Scientist: The target is a MarR family transcriptional regulator from Hamadaea.
Target sequence: MSGDNEDFAGALIRLSLAVQHVFTDVSRAHELTAQQALLMCALMDEPLGMAGLTDHLHIEKSTLTGLVDRVERRGYVRRTPDSCDRRAVKVELTPTGRDAATGFHDALTKVLADQLEELPPKVRQQMRAAIGPVAMAYWQAVD
Starting binder sequence: SEEKEKIIKDLLKDLKKDLKAAKKQYEKEKEKVFEKNGGKENPFAEKILYLFFVLREKQIESDYKFEIELVKRQ
The structures and outcomes here are computed, not measured, so every effect on binding is at best a reasonable guess from a structure prediction model. The first variant is p.Asp18Gln, in the binder's first helix. It removes a negative charge and lengthens the side chain. What does that do?

Colleague: It is a poorer predicted binder, so Asp18 stays. In the starting design, Asp18 hydrogen-bonds to the target's Thr63 and rests against it. The model cannot place Gln18 with confidence, so no new contact can be read. Perhaps the longer, uncharged side chain suits the spot beside Thr63 less well than the compact acid.

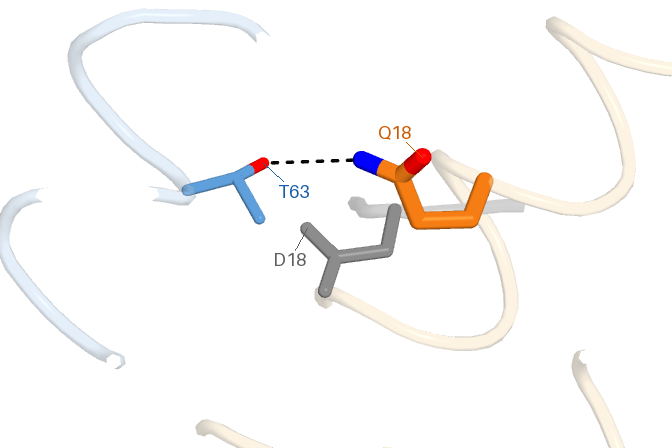
Close-up of p.Asp18Gln with the target's Thr63; the old side chain is gray, the new one orange and the target's residues blue. Only one of the repeated predictions is pictured each time, with dashes for its possible hydrogen bonds; some don't hold up in repeat predictions, and the text doesn't count them.

Scientist: Next is p.Ile7Leu, near the start of the same helix. One greasy side chain takes the place of another of equal size. Does the shape matter?

Colleague: Hardly: the variant is expected to bind about as well as the best design so far, and Ile7 is kept. Ile7 has no steady contact with the target, whereas Leu7 lies against the target's Arg73. That extra touch brings no visible gain, possibly because a purely nonpolar side chain has little to offer a charged arginine.

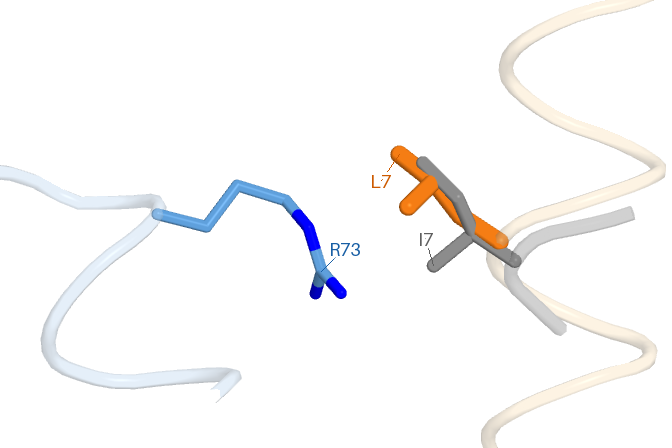
Close-up of p.Ile7Leu with the target's Arg73.

Scientist: Now the far end of the second helix: p.Leu70Lys, a nonpolar side chain exchanged for a positively charged one.

Colleague: This replacement is expected to hurt, and Leu70 remains. Leu70 sits against the target's Glu31. Lys70 does form a hydrogen bond to the backbone of Glu31, but it also comes close to the target's Arg74, which carries the same charge. Elsewhere, the binder's Leu11 loses its contact with the target's Arg70, and Glu67 loses its salt bridge to that arginine while gaining contact with Thr33. Repulsion between the lysine and Arg74 is a likely part of the cost.

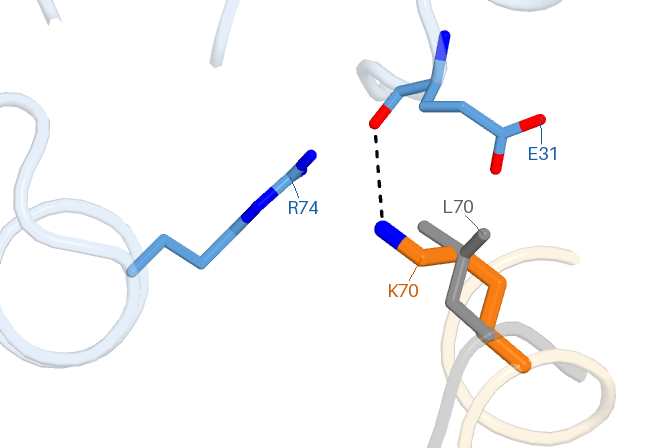
Close-up of p.Leu70Lys with the target's Glu31 and Arg74.

Scientist: One turn earlier in that helix, p.Glu67Lys reverses a charge outright. How does it fare?

Colleague: The modelled interface deteriorates badly, and Glu67 is retained. Glu67 hydrogen-bonds to the target's Gln36 and forms a salt bridge with Arg70. Lys67 has no reliable predicted position, so its own contacts are unknown. Still, a positive side chain cannot replace that salt bridge and would probably be repelled by Arg70.

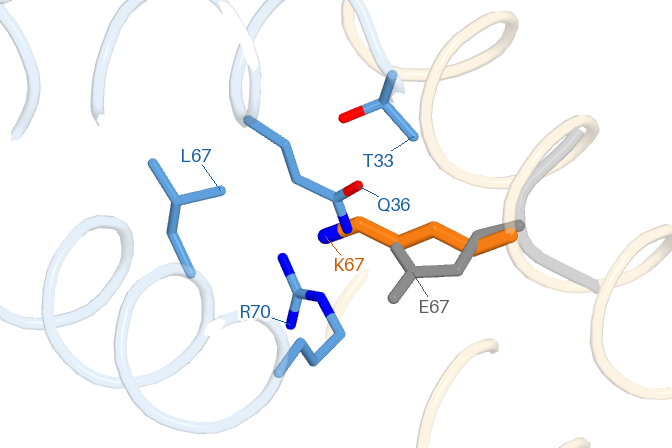
Close-up of p.Glu67Lys, laid onto the earlier design's pose, with the target's Thr33, Gln36, Leu67 and Arg70.

Scientist: Then a double variant, p.Asp18Tyr/p.Glu67Gln. It puts a large aromatic side chain in the first helix and a neutral one of similar size to glutamate in the second.

Colleague: Together they make a far poorer predicted binder, and neither is carried forward. The acids being replaced are the ones that reach the target's Thr63, from position 18, and its Gln36 and Arg70, from position 67. Neither new side chain is placed with confidence. Both replacements remove a negative charge, which may matter near Arg70, but this variant cannot say how much each contributes.

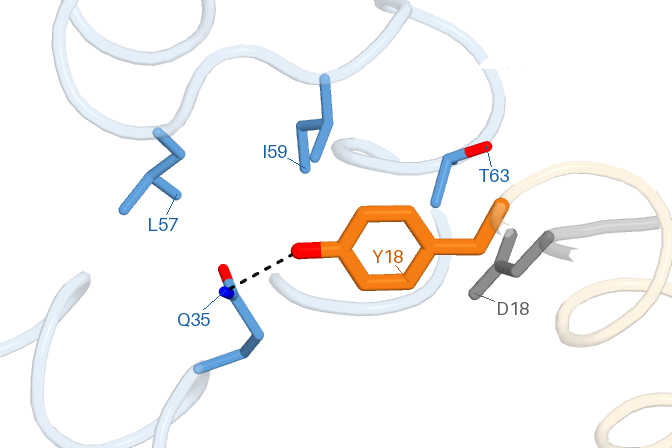
Close-up of p.Asp18Tyr with the target's Gln35, Leu57, Ile59 and Thr63.

Scientist: Does p.Glu67Gln alone, with Asp18 left in place, tell them apart?

Colleague: In part. Alone it is still a poorer predicted binder, though the loss is smaller than for the pair, so Tyr18 probably adds harm of its own. Glu67 stays. Gln67 keeps the hydrogen bond to the target's Gln36, makes one to Arg70 and touches Thr33. What it lacks is the charge for a salt bridge with Arg70, which plausibly explains the drop. The binder's Asp63 also loses its hydrogen bond to the backbone of the target's Ala34.

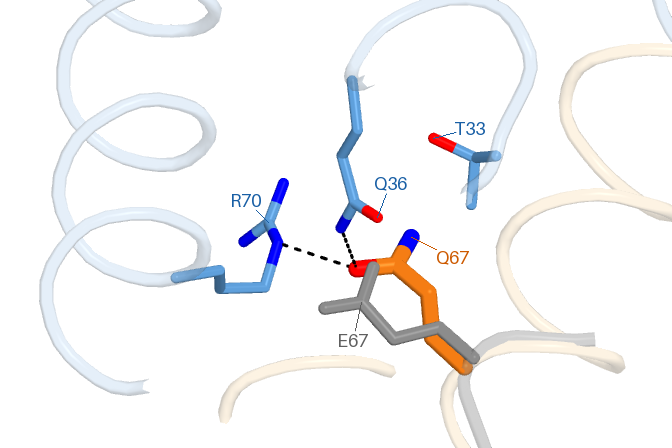
Close-up of p.Glu67Gln with the target's Thr33, Gln36 and Arg70.

Scientist: At the beginning of the second helix, p.Phe44Tyr adds a hydroxyl to an aromatic ring. Any effect?

Colleague: No real change is predicted, and Phe44 stays in the best design so far. Phe44 lies against the target's Glu6; Tyr44 gives that up for a faint contact with Ala9. Glu67 gains contact with the target's Thr33. Since the ring's contact can shift this much at no predicted cost, position 44 probably contributes little.

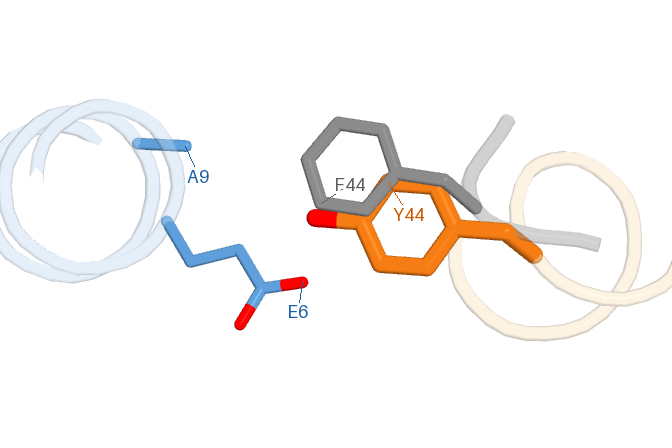
Close-up of p.Phe44Tyr with the target's Glu6 and Ala9.

Scientist: Back to position 7 in the first helix, this time with p.Ile7His, a polar aromatic side chain.

Colleague: This variant is a better predicted binder, and His7 is carried forward. Where Ile7 has no steady contact, His7 rests against the target's Arg73. The contacts do not fully explain the gain, because Leu7 touches the same arginine without any benefit. Histidine's polarity may suit the charged neighbour better.

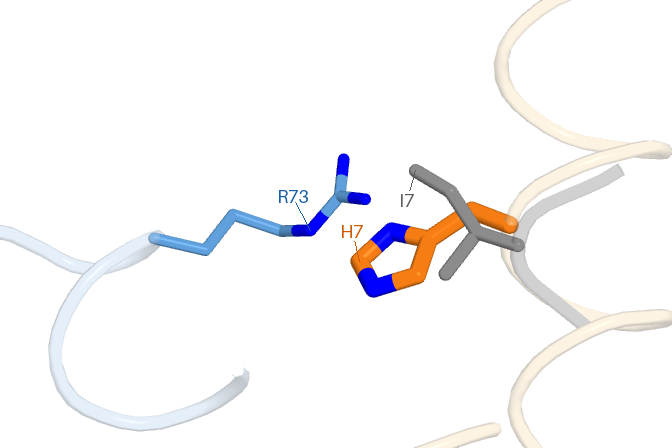
Close-up of p.Ile7His with the target's Arg73.

Scientist: With His7 in place, the next variant is p.Ala21Glu/p.Arg56Glu: a new acid in the first helix, and a basic residue turned acidic in the second.

Colleague: The pair is expected to hurt, so Ala21 and Arg56 both remain. Ala21 sits against the target's Glu60. Glu21 still touches that residue, but now sets two negative charges close together, and their repulsion is a reasonable suspect. Arg56 has only a slight contact with the target's Gln35 and Ile59, and Glu56 has nothing steady. Nearby, the binder's Gln25 gains a hydrogen bond and contact with Glu60, while Ile48 loses its contact with the target's Ile13 and Asp63 loses its hydrogen bond to the backbone of Gln35. The two replacements are not tested apart.

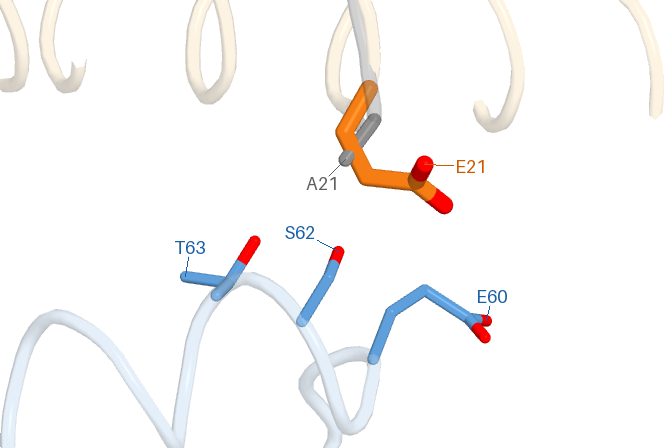
Close-up of p.Ala21Glu with the target's Glu60, Ser62 and Thr63.

Scientist: What about p.Tyr64Phe in the second helix? It keeps the ring and removes the hydroxyl.

Colleague: The modelled interface improves, and Phe64 joins His7 in the best design so far. Tyr64 both hydrogen-bonds to the target's Arg70 and lies against it; Phe64 keeps only the second contact. Perhaps burying the hydroxyl costs more than its hydrogen bond returns. His7 also gains a hydrogen bond to the target's Arg73, though Ile48 loses its contact with Ile13.

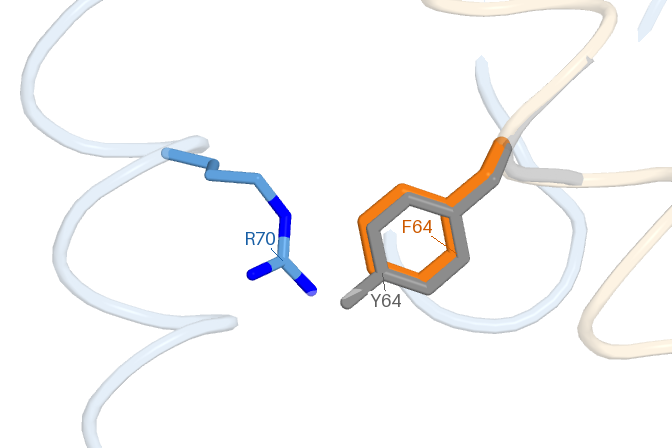
Close-up of p.Tyr64Phe with the target's Arg70.

Scientist: Two residues on, p.Phe66Asp trades a large nonpolar ring for a small acid. There is an arginine nearby, so could it pay?

Colleague: It makes a far poorer predicted binder, and Phe66 stays. Phe66 spreads over the target's Arg28, Glu31 and Leu32. Asp66 does form a salt bridge with Arg28, but the binder's Asp63 loses its own salt bridge to that arginine, and Ser62 loses a hydrogen bond made to it by its backbone. His7 also drops its hydrogen bond to Arg73. Small gains, with Phe44 touching the target's Glu6 and Glu67 touching Arg70, do not make up for this. A small charged side chain probably cannot replace the broad nonpolar contact.

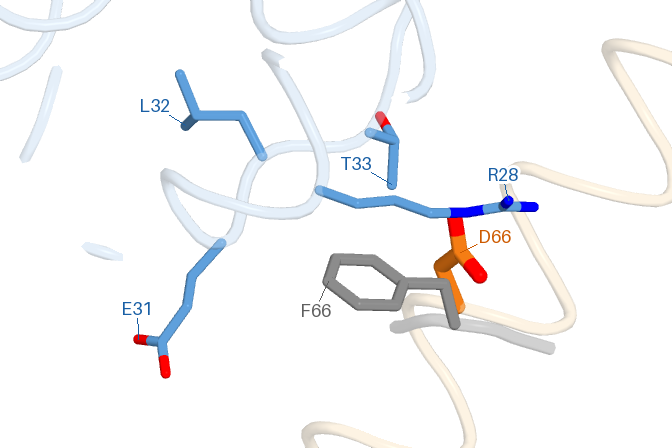
Close-up of p.Phe66Asp with the target's Arg28, Glu31, Leu32 and Thr33.

Scientist: In the first helix, p.Leu11Lys swaps a nonpolar side chain for a long, positive one.

Colleague: A large loss is predicted, and Leu11 is kept. Leu11 lies against the target's Arg70. The model gives Lys11 no dependable position, but a second positive charge near that arginine is likely to be unwelcome.

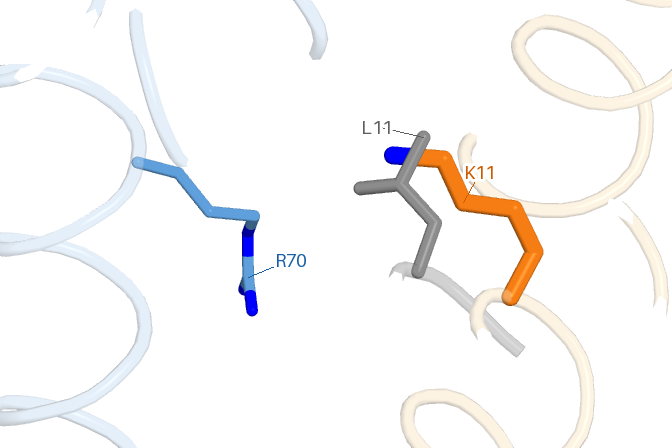
Close-up of p.Leu11Lys with the target's Arg70.

Scientist: Now p.Asp63Asn in the second helix, nearly the same size but without the charge. Is that a mild change?

Colleague: Not according to the model: the variant is a far poorer predicted binder, and Asp63 remains. Asp63 forms a salt bridge with the target's Arg28, hydrogen-bonds to the backbone of Ala34 and Gln35, and touches Thr33 and Ala34. Asn63 keeps a hydrogen bond to Arg28 and the contact with Thr33, but loses the rest. Other contacts go too: Asp18 with Thr63, Leu55 with Leu17, and the hydrogen bond from Gln59 to Thr24. The missing negative charge is the likeliest root of the loss.

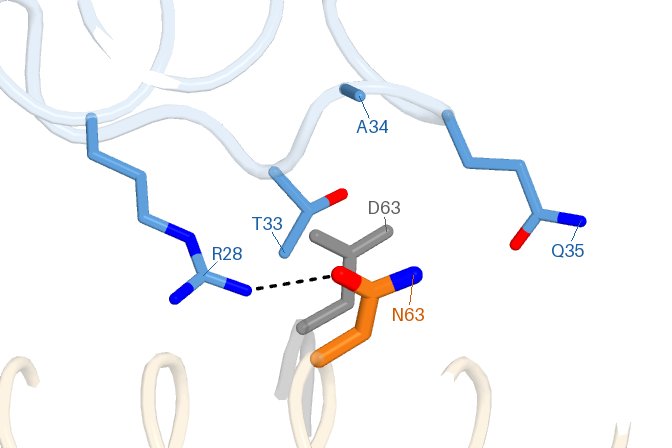
Close-up of p.Asp63Asn with the target's Arg28, Thr33, Ala34 and Gln35.

Scientist: Another pair: p.Lys24Arg/p.Leu55Asn. The first keeps a positive charge in the first helix; the second puts a polar side chain in a nonpolar one's place in the second.

Colleague: The two together give a better predicted binder, and both are carried forward. Lys24 has no steady contact, while Arg24 forms a salt bridge with the target's Glu60. Leu55 rests against the target's Leu17; Asn55 keeps that contact and adds a hydrogen bond to Gln20. Ile48 also touches Ile13 again. Each new polar contact could plausibly help, but the credit cannot be divided between them.

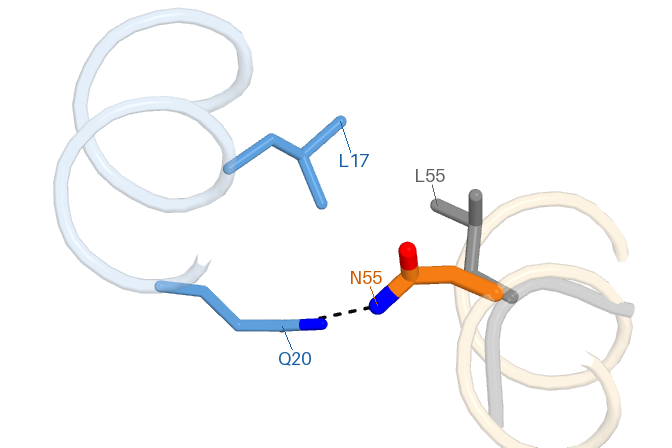
Close-up of p.Leu55Asn with the target's Leu17 and Gln20.

Scientist: Position 11 again, now with p.Leu11Phe. It stays nonpolar but becomes bulkier.

Colleague: This replacement is expected to hurt severely, so Leu11 stays. Phe11 still lies against the target's Arg70, yet its surroundings suffer: Asp18 loses its salt bridge with Arg70, and Asp63 loses both its contact with Ala34 and its hydrogen bond to that residue's backbone. The larger ring may simply crowd the site.

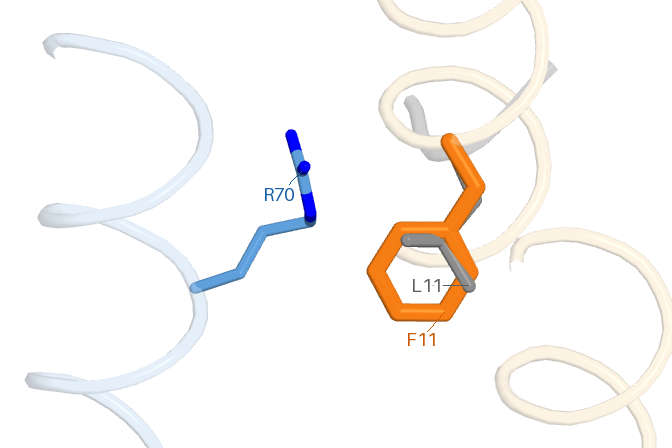
Close-up of p.Leu11Phe with the target's Arg70.

Scientist: And p.Asp63Asn once more, now that Arg24 and Asn55 are present. Does the new background alter the answer?

Colleague: No, the predicted loss is again large, and Asp63 is kept. As before, Asn63 holds a hydrogen bond to the target's Arg28 and touches Thr33, but loses the salt bridge, the contact with Ala34 and the hydrogen bonds to the backbone of Ala34 and Gln35. This time the binder's Phe52 also loses its contact with Ile13. The same inference holds: asparagine cannot supply the charge Arg28 seems to favour.

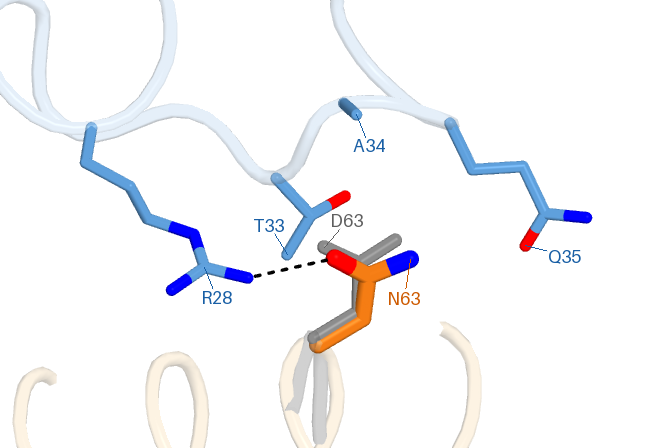
Close-up of p.Asp63Asn, tried on the later design, with the target's Arg28, Thr33, Ala34 and Gln35.

Scientist: Which design comes out on top overall?

Colleague: The one carrying p.Ile7His/p.Lys24Arg/p.Leu55Asn/p.Tyr64Phe. It is a far better predicted binder than the starting design, and its modelled interface is confident.
Best design sequence: SEEKEKHIKDLLKDLKKDLKAAKRQYEKEKEKVFEKNGGKENPFAEKILYLFFVNREKQIESDFKFEIELVKRQ

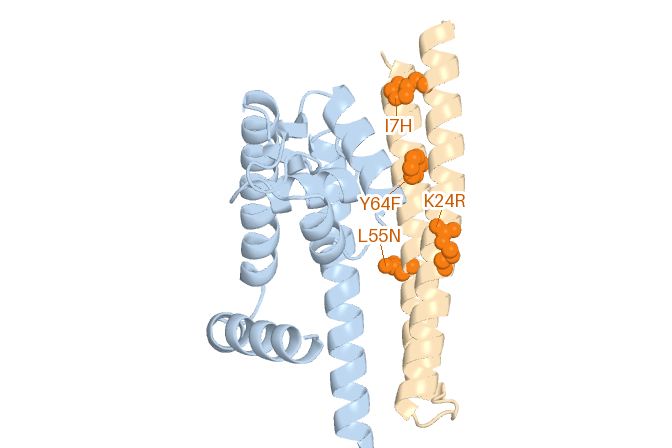
The whole complex, with the target in pale blue, the binder in pale orange and the side chains that differ from the start as orange spheres.

Scientist: So what does this target want from a binder?

Colleague: The predictions favor acids facing the target's arginines. Asp63 is the clearest case, pairing with Arg28 and reaching the backbone of Ala34 and Gln35; losing only its charge is costly both times. Glu67 should also stay acidic, for Arg70 and Gln36: glutamine is worse there and lysine far worse. Asp18 serves Thr63 and, in the best design, Arg70 as well. Asp14 also forms a salt bridge with Arg70, but no replacement tests it.

Between these acids, the predictions favor nonpolar side chains of the right size. Position 11 wants leucine, neither charged nor bulkier. Position 64 prefers phenylalanine to tyrosine, and Phe66 should remain a broad nonpolar surface over Arg28, Glu31 and Leu32. Leu70 is better than lysine beside Glu31 and Arg74.

At the edges, histidine is favored at position 7 near Arg73, while position 44 accepts phenylalanine or tyrosine equally. Arg24, facing Glu60, and Asn55, facing Leu17 and Gln20, are favored as a pair; their separate worth is unknown.

What to avoid is positive charge near Arg70 and Arg74, and probably new negative charge beside Glu60, although that last warning rests on a double variant.